# Side-chain swaps in a nanobody directed at Sll0783

The site considered here on Sll0783, a protein from the Terrabacteria group, poses a mixed chemical problem. It is rich in glycines, which offer backbone but no side chain to grip, and these lie among charged residues and a few aliphatic ones. A nanobody has to accommodate all three kinds of surface at once. Every structure and outcome below is computed, with nothing measured in a laboratory.

Target sequence: MTSAELSDVEKKSLEEIPHPSLPEGSSIYGGTKVFPDLQAEDGETYFTLVHGIAHESSVSFVAVLQATRALRKGFESAMYFYGPGSLNCLATRGFPTTGTSAFPGEHNINDQLKTFIGEGGKVYCCRFGLSLHGAREEDLIEGVIPTHPLDVQDALIYYARKGAIINSTYQL

Starting nanobody: QVQLVESGGALVQPGGSLRLSCAASGFTSPIKAVRWYRQAPGKEREWVAGMNFEVDITSYEDSVKGRFTISRDDARNTVYLQMNSLKPEDTAVYYCNVRSDRQYWGQGTQVTVSS

Predicted starting complex, target first:
Amino acid sequence: MTSAELSDVEKKSLEEIPHPSLPEGSSIYGGTKVFPDLQAEDGETYFTLVHGIAHESSVSFVAVLQATRALRKGFESAMYFYGPGSLNCLATRGFPTTGTSAFPGEHNINDQLKTFIGEGGKVYCCRFGLSLHGAREEDLIEGVIPTHPLDVQDALIYYARKGAIINSTYQL
Amino acid sequence: QVQLVESGGALVQPGGSLRLSCAASGFTSPIKAVRWYRQAPGKEREWVAGMNFEVDITSYEDSVKGRFTISRDDARNTVYLQMNSLKPEDTAVYYCNVRSDRQYWGQGTQVTVSS
Repeated sequence: MTSAELSDVEKKSLEEIPHPSLPEGSSIYGGTKVFPDLQAEDGETYFTLVHGIAHESSVSFVAVLQATRALRKGFESAMYFYGPGSLNCLATRGFPTTGTSAFPGEHNINDQLKTFIGEGGKVYCCRFGLSLHGAREEDLIEGVIPTHPLDVQDALIYYARKGAIINSTYQL
Repeated sequence: QVQLVESGGALVQPGGSLRLSCAASGFTSPIKAVRWYRQAPGKEREWVAGMNFEVDITSYEDSVKGRFTISRDDARNTVYLQMNSLKPEDTAVYYCNVRSDRQYWGQGTQVTVSS
């Protein structure tokens, strides 16, 4: 099961369940896309910068969903968690569950990050953000790369120079 | 030219074991990750297991954890999926996927678990 992305079967199942606040045929996972199904070209990179805290579940888990979808579209995909967003990377903290099985929110963001890393994604996490919140690099999900406080700017420059798609969230 | 060829799919009884192989050739860029996906009839392809070589992590989808093991033989340039304690729910076409400069897919190998 893909942790961050709905299957065709899941999308079809949602179409069969009436949504109480939407007109017939307007399911949020209806069969009609507005944009064509685009895939990465060779060497394309997707870089996601996450400031949002784990307790604000929609910002952080959508960011992981988008970064994972980029992997499956063929992008090299990396995520960088900084500030309060650093807490998303902790192995022992858990994350809120939202939605039903048809939304990624029934899976906590920790499981989504593990899937992202397992699918070949890279996750960076700022050590300064961890320290400010009383956390340590020993508390990180296995495979998360702890970074120096000055690395976030250099990472952004690096990915921008590679021509990466930059996806950034900011939450306070 | 990059090629991925899966093999080892078979019909097996519940509780049985099977080892899938994925022979990789033609890569000119470093391999960054290897993954196994599966697709049951009428269902979307789902991730099963992966090895991320950039951070040295191996991971598994929850329903296969403890039963499946992904591994690599660098000398033979081959990726394996050892599947133990097989269940009818594991019936699917299994696909090998490799990421280097981009991602590459194999043709798939059929695994059928039936009593």

Residues are numbered sequentially along each chain, without an antibody numbering scheme. In the starting model, the binder's Arg35, Tyr37 and Trp47 gather around target Glu119. CDR2 lies against target Ile117, Gly120 and Gly143, while CDR3 reaches target Asp42 and Gly74. Each mutant is compared with its parent, the best design up to that point.

## N52L and D101Q

Together, N52L in CDR2 and D101Q in CDR3 are predicted to diminish binding. In the parent, Asn52 hydrogen-bonds to the backbone of target Ile117 and Gly121 and rests on Gly120, whereas binder Asp101 only grazes target Gly43. The mutant cannot be placed reliably on the target. Leucine's side chain cannot form hydrogen bonds, a plausible cause, although the two swaps are not separated.

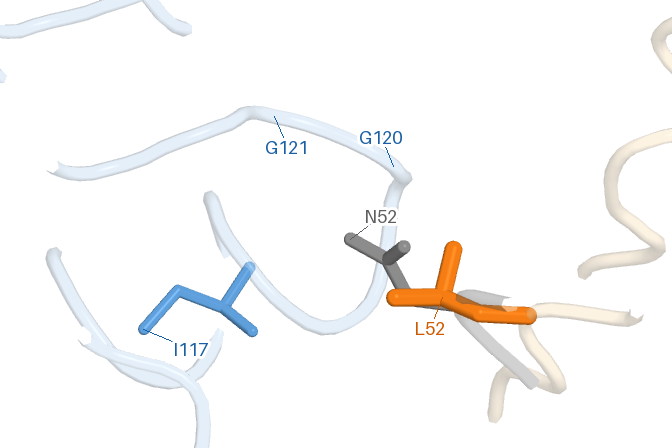
N52L beside target Ile117, Gly120 and Gly121, with the old side chain gray, the new one orange and target residues blue. Here and below, any dashes link polar atoms that lie close in one sampled model; only those that persist from model to model count as bonds in the text.

## I57Y

The CDR2 swap I57Y ranks lower than the starting design, which remains the parent. Binder Ile57 sits against target Ile117, Glu142 and Gly143. The larger ring may be hard to accommodate in this background, but the calculation gives no dependable arrangement in which to check that.

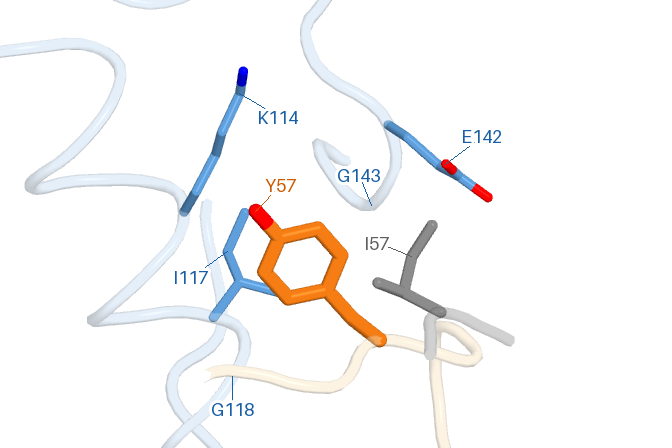
I57Y with target Lys114, Ile117, Gly118, Glu142 and Gly143.

## R35N

R35N, in CDR1, is predicted to boost binding greatly, and this mutant becomes the parent. Like the arginine, Asn35 lies against target Glu119 and hydrogen-bonds to its backbone. The difference appears at binder Arg99, which gives up a backbone hydrogen bond to target Gly74, gains one to Glu119 and settles against Leu71. The shorter, neutral amide may relieve crowding or repulsion between the two arginines, letting Arg99 move in.

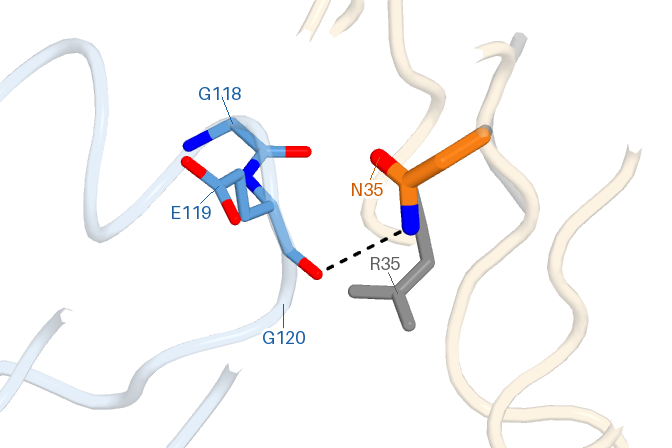
R35N next to target Gly118, Glu119 and Gly120.

## A33L

The calculation strongly disfavors A33L in CDR1. Binder Ala33 makes only glancing contact with target Glu119 and Gly120, and the leucine mutant yields no trustworthy complex. Light contact need not mean spare room: a branched side chain here may hold the binder away from the end of the target helix.

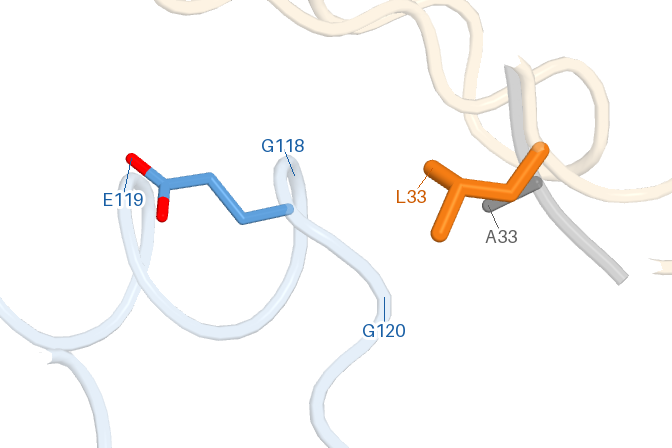
A33L near target Gly118, Glu119 and Gly120.

## I57Y and S59Q

Combining I57Y and S59Q in CDR2 gives a mutant that ranks far higher, and both swaps join R35N in the parent. Tyr57 keeps the isoleucine's contacts with target Ile117 and Glu142 and exchanges Gly143 for Lys114 and Gly118. Binder Gln59 lies against target Lys114, which the serine scarcely reaches, and binder Arg99 gains a salt bridge to target Glu119.

The two longer side chains appear to cover the target helix more fully. Since I57Y alone is disfavored in the starting design, its effect may depend on Gln59, Asn35 or both, and neither new swap can take sole credit.

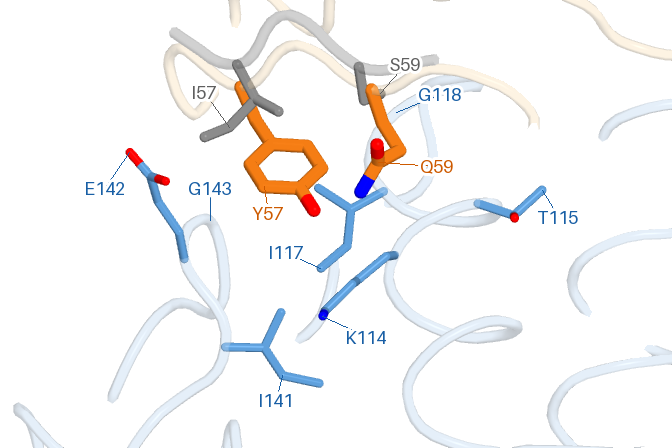
I57Y and S59Q with target residues including Lys114, Ile117, Gly118 and Glu142.

## N35H and Q103N

N35H in CDR1 with Q103N in CDR3 is predicted to diminish binding sharply. The parent's Asn35 hydrogen-bonds to the backbone of target Glu119, and its Gln103 rests on target Gly74. The mutant's placement is too uncertain to interpret. A rigid imidazole could crowd the first site, or a shortened amide could fall short of the second.

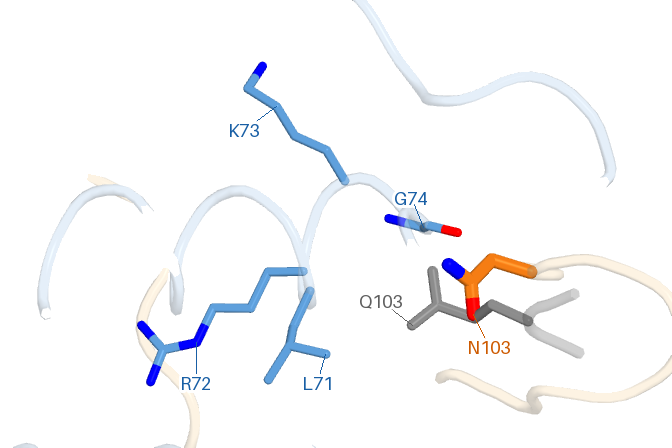
Q103N alongside target Leu71, Arg72, Lys73 and Gly74.

## N52H and E54D

The CDR2 pair N52H and E54D ranks far below the parent. His52 still hydrogen-bonds to the target backbone, at Gly120 and Gly121 instead of Ile117 and Gly121. Binder residue 54 only brushes target Lys122 in either form, and binder Gln103 gains a backbone hydrogen bond to target Arg72. Losing the bond to Ile117 may matter, but the contacts do not readily explain so large a drop.

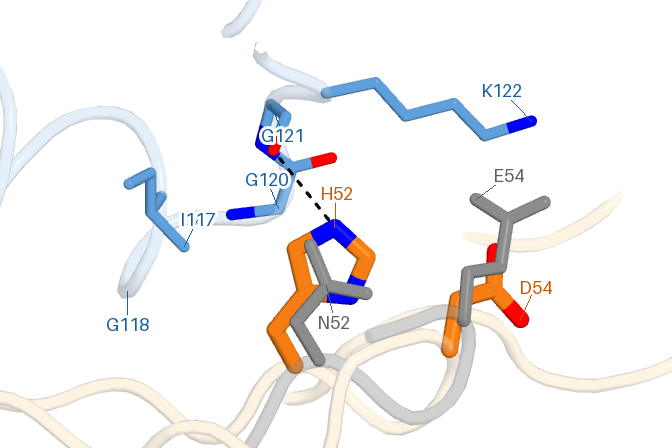
N52H and E54D near target Ile117, Gly120, Gly121 and Lys122.

## Y57D and D101Y

Y57D with D101Y is heavily disfavored. Asp57 loses the tyrosine's contacts with target Lys114 and Gly118 and brings a negative charge close to Glu142. Binder Tyr101 lies against target Asp42 and Gly43, and further contacts appear elsewhere, yet these gains do not compensate. Repulsion and reduced helix coverage at position 57 are likely contributors, though that swap is not isolated.

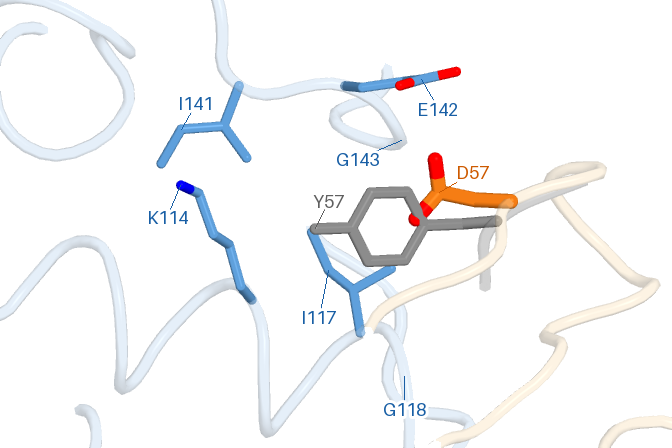
Y57D among target Lys114, Ile117, Gly118, Glu142 and Gly143.

## N35G and R99K

N35G in CDR1 with R99K in CDR3 leaves predicted binding about the same, so the parent is kept. Gly35 has no persistent target contact. Lys99 retains the backbone hydrogen bond to target Glu119 but loses the salt bridge and the contacts with Leu71. Meanwhile, binder Gln103 bonds to the backbone of target Leu71, and binder Arg102 leans on target Asp42. These gains may offset the losses, or the lost contacts may contribute little.

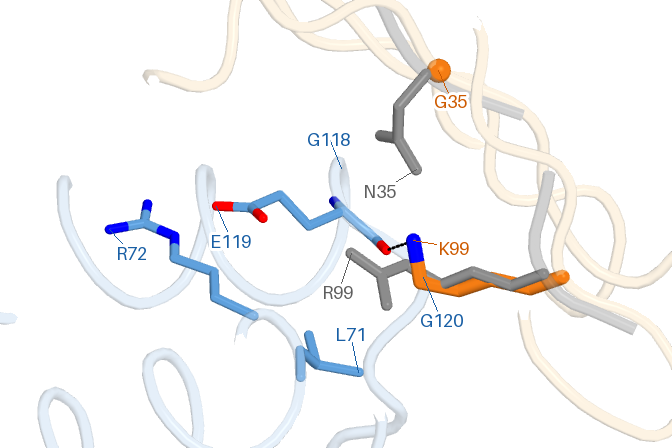
R99K and N35G with target Leu71, Arg72, Gly118, Glu119 and Gly120.

## D101N

D101N ranks level with the parent and is not carried forward. Like the aspartate, Asn101 stays at the rim, just skimming target Asp42 and Gly43, while binder Gln103 adds a backbone hydrogen bond to target Arg72. The negative charge at binder position 101 seems unimportant.

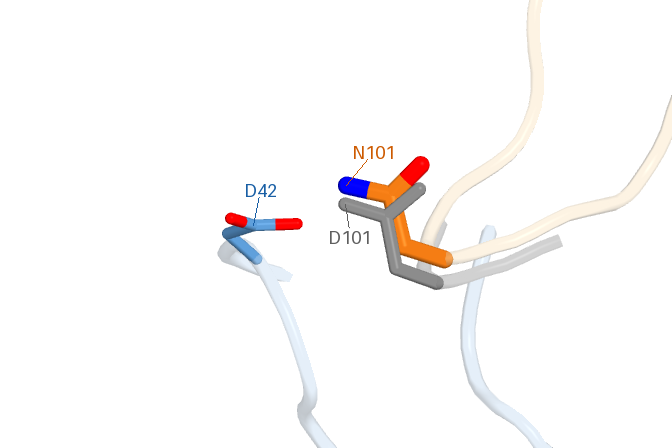
D101N near target Asp42.

## N52D and Q103D

Predicted binding falls steeply with N52D and Q103D, and no reliable complex emerges. In the parent, Asn52 bonds to the backbone of target Ile117 and Gly121, and Gln103 contacts target Gly74. Aspartate resembles asparagine in shape but cannot donate a side-chain hydrogen bond to a carbonyl. That loss, or two added negative charges facing a site with several acids, could account for the result.

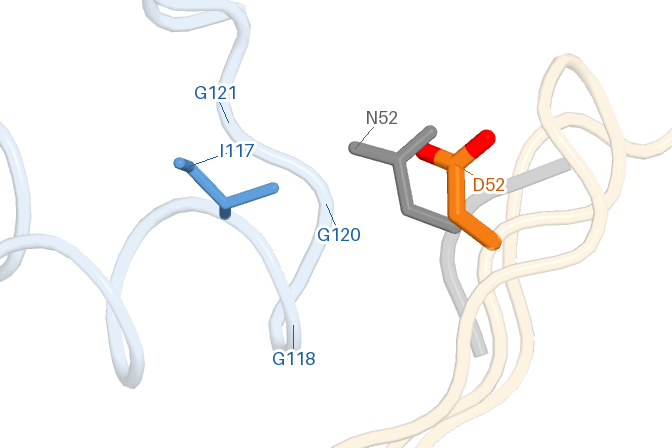
N52D laid onto the parent's pose, with target Ile117, Gly118, Gly120 and Gly121.

## A33L in the Tyr57/Gln59 background

Repeated on the current parent, A33L again ranks far lower. The alanine's faint contact with target Glu119 and Gly120 gives way to a complex that cannot be modelled with confidence. The same result in two backgrounds supports the inference that space here is tight.

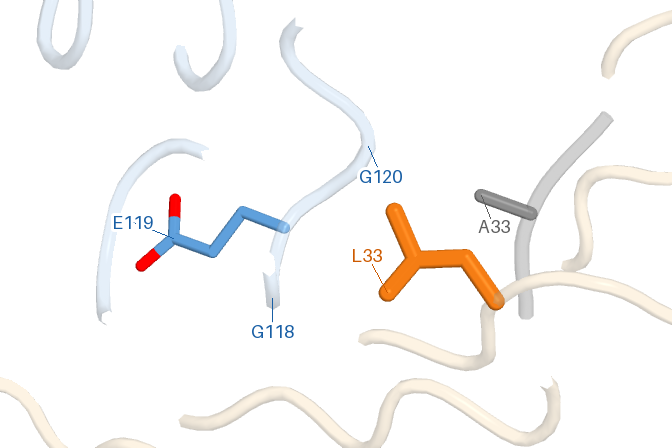
A33L facing target Gly118, Glu119 and Gly120.

## R99F and D101T

The calculation strongly disfavors the CDR3 pair R99F and D101T. Phe99 nestles against target Leu71, Gly74 and Phe75 but lacks the arginine's backbone hydrogen bonds and its salt bridge to Glu119. Binder Thr101 forms a main-chain hydrogen bond with target Gly43, while binder Val55 loses contact with target Gly143. Because position 101 tolerates asparagine, the lost polar contacts at 99 are the likelier cause, although threonine is not tested alone.

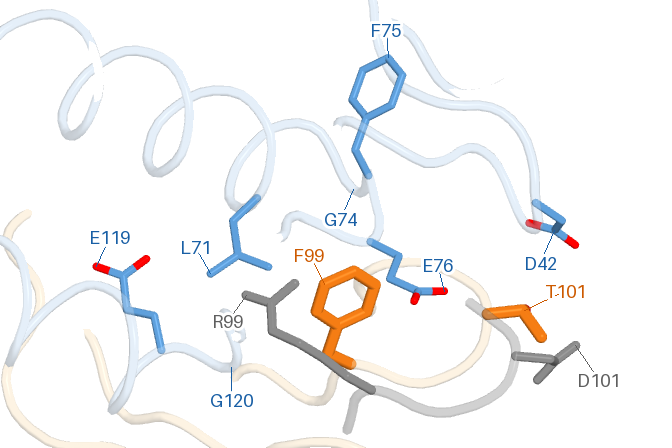
R99F and D101T with target residues including Asp42, Leu71, Gly74, Phe75 and Glu119.

## Y57R

On its own, Y57R is predicted to diminish binding. Arg57 forms a salt bridge with target Glu142 and contacts Ile117 and Gly143, but no longer covers Lys114 and Gly118. This suggests that the ring's fit against the helix is worth more than a complementary charge.

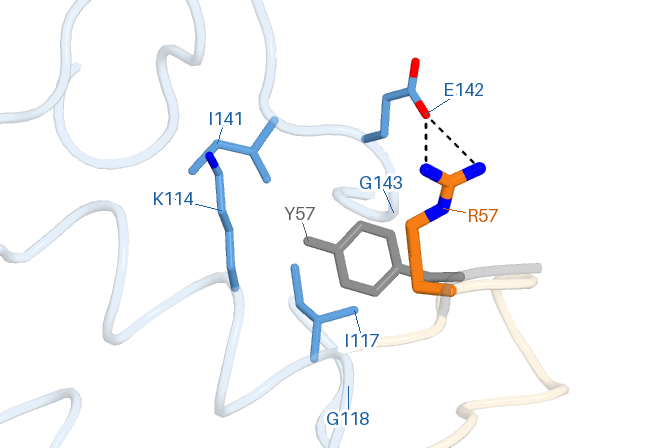
Y57R beside target Lys114, Ile117, Gly118, Glu142 and Gly143.

## K32R and Y57D

The mutant carrying K32R in CDR1 and Y57D ranks far lower. The salt bridge from binder Lys32 to target Glu76 disappears, with Arg32 making only marginal contact there. Binder Asp57 keeps contact with target Ile117 but again sits near the like charge of Glu142. Binder Gln59 gains contact with target Gly118, apparently too little to offset two plausible penalties.

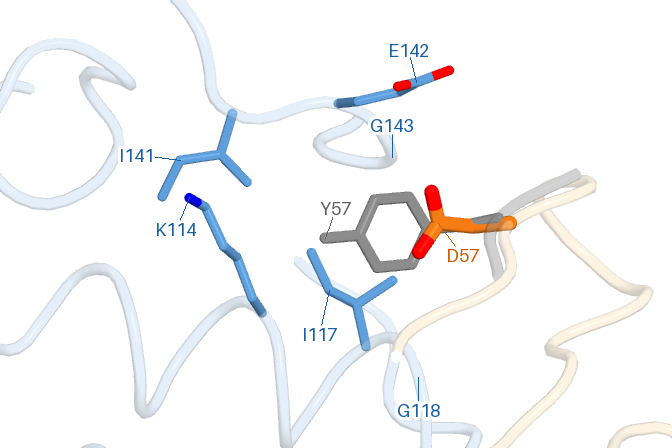
Y57D with target Lys114, Ile117, Gly118 and Glu142.

## The final design: R35N, I57Y and S59Q

The best design overall carries R35N, I57Y and S59Q. It ranks far above the starting nanobody, and its interface is predicted with confidence.

Final sequence: QVQLVESGGALVQPGGSLRLSCAASGFTSPIKAVNWYRQAPGKEREWVAGMNFEVDYTQYEDSVKGRFTISRDDARNTVYLQMNSLKPEDTAVYYCNVRSDRQYWGQGTQVTVSS

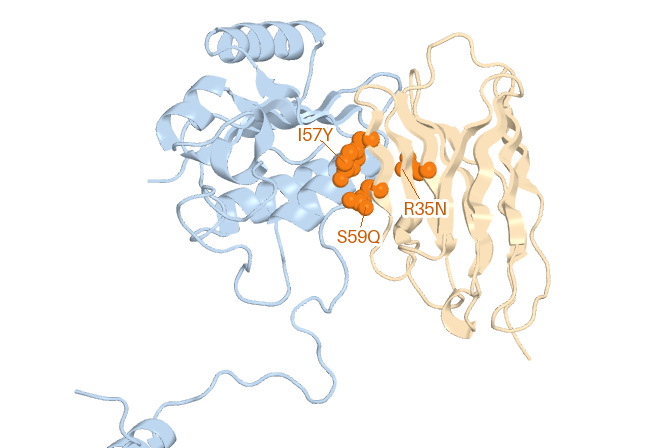
The whole final complex, with the target pale blue, the binder pale orange and side chains that differ from the start as orange spheres.

## What the predictions favor at this site

The modelled interface centers on the target helix ending at Glu119. Binder Asn35, Tyr37, Trp47 and Arg99 surround that glutamate, although Tyr37 and Trp47, both in the framework, are never varied. The predictions favor a small, neutral residue at binder position 35 and a long, basic hydrogen-bond donor at 99, with glycine and lysine together doing about as well as asparagine and arginine.

In CDR2, they favor Asn52 against exposed target backbone, though it is only ever replaced alongside another swap, and Tyr57 with Gln59 across the helix. At the edges, binder Lys32 and Arg102 pair with target Glu76 and Asp42, respectively, while binder position 101 accepts aspartate or asparagine.

The clearest things to avoid are leucine's bulk at binder position 33 and arginine at 35 or 57. Paired swaps also argue, less directly, against aspartate at 52, 57 or 103, histidine at 35 or 52, and phenylalanine at 99. Overall, the calculations favor close fit and backbone hydrogen bonding around the helix end over simply adding bulk or opposite charge.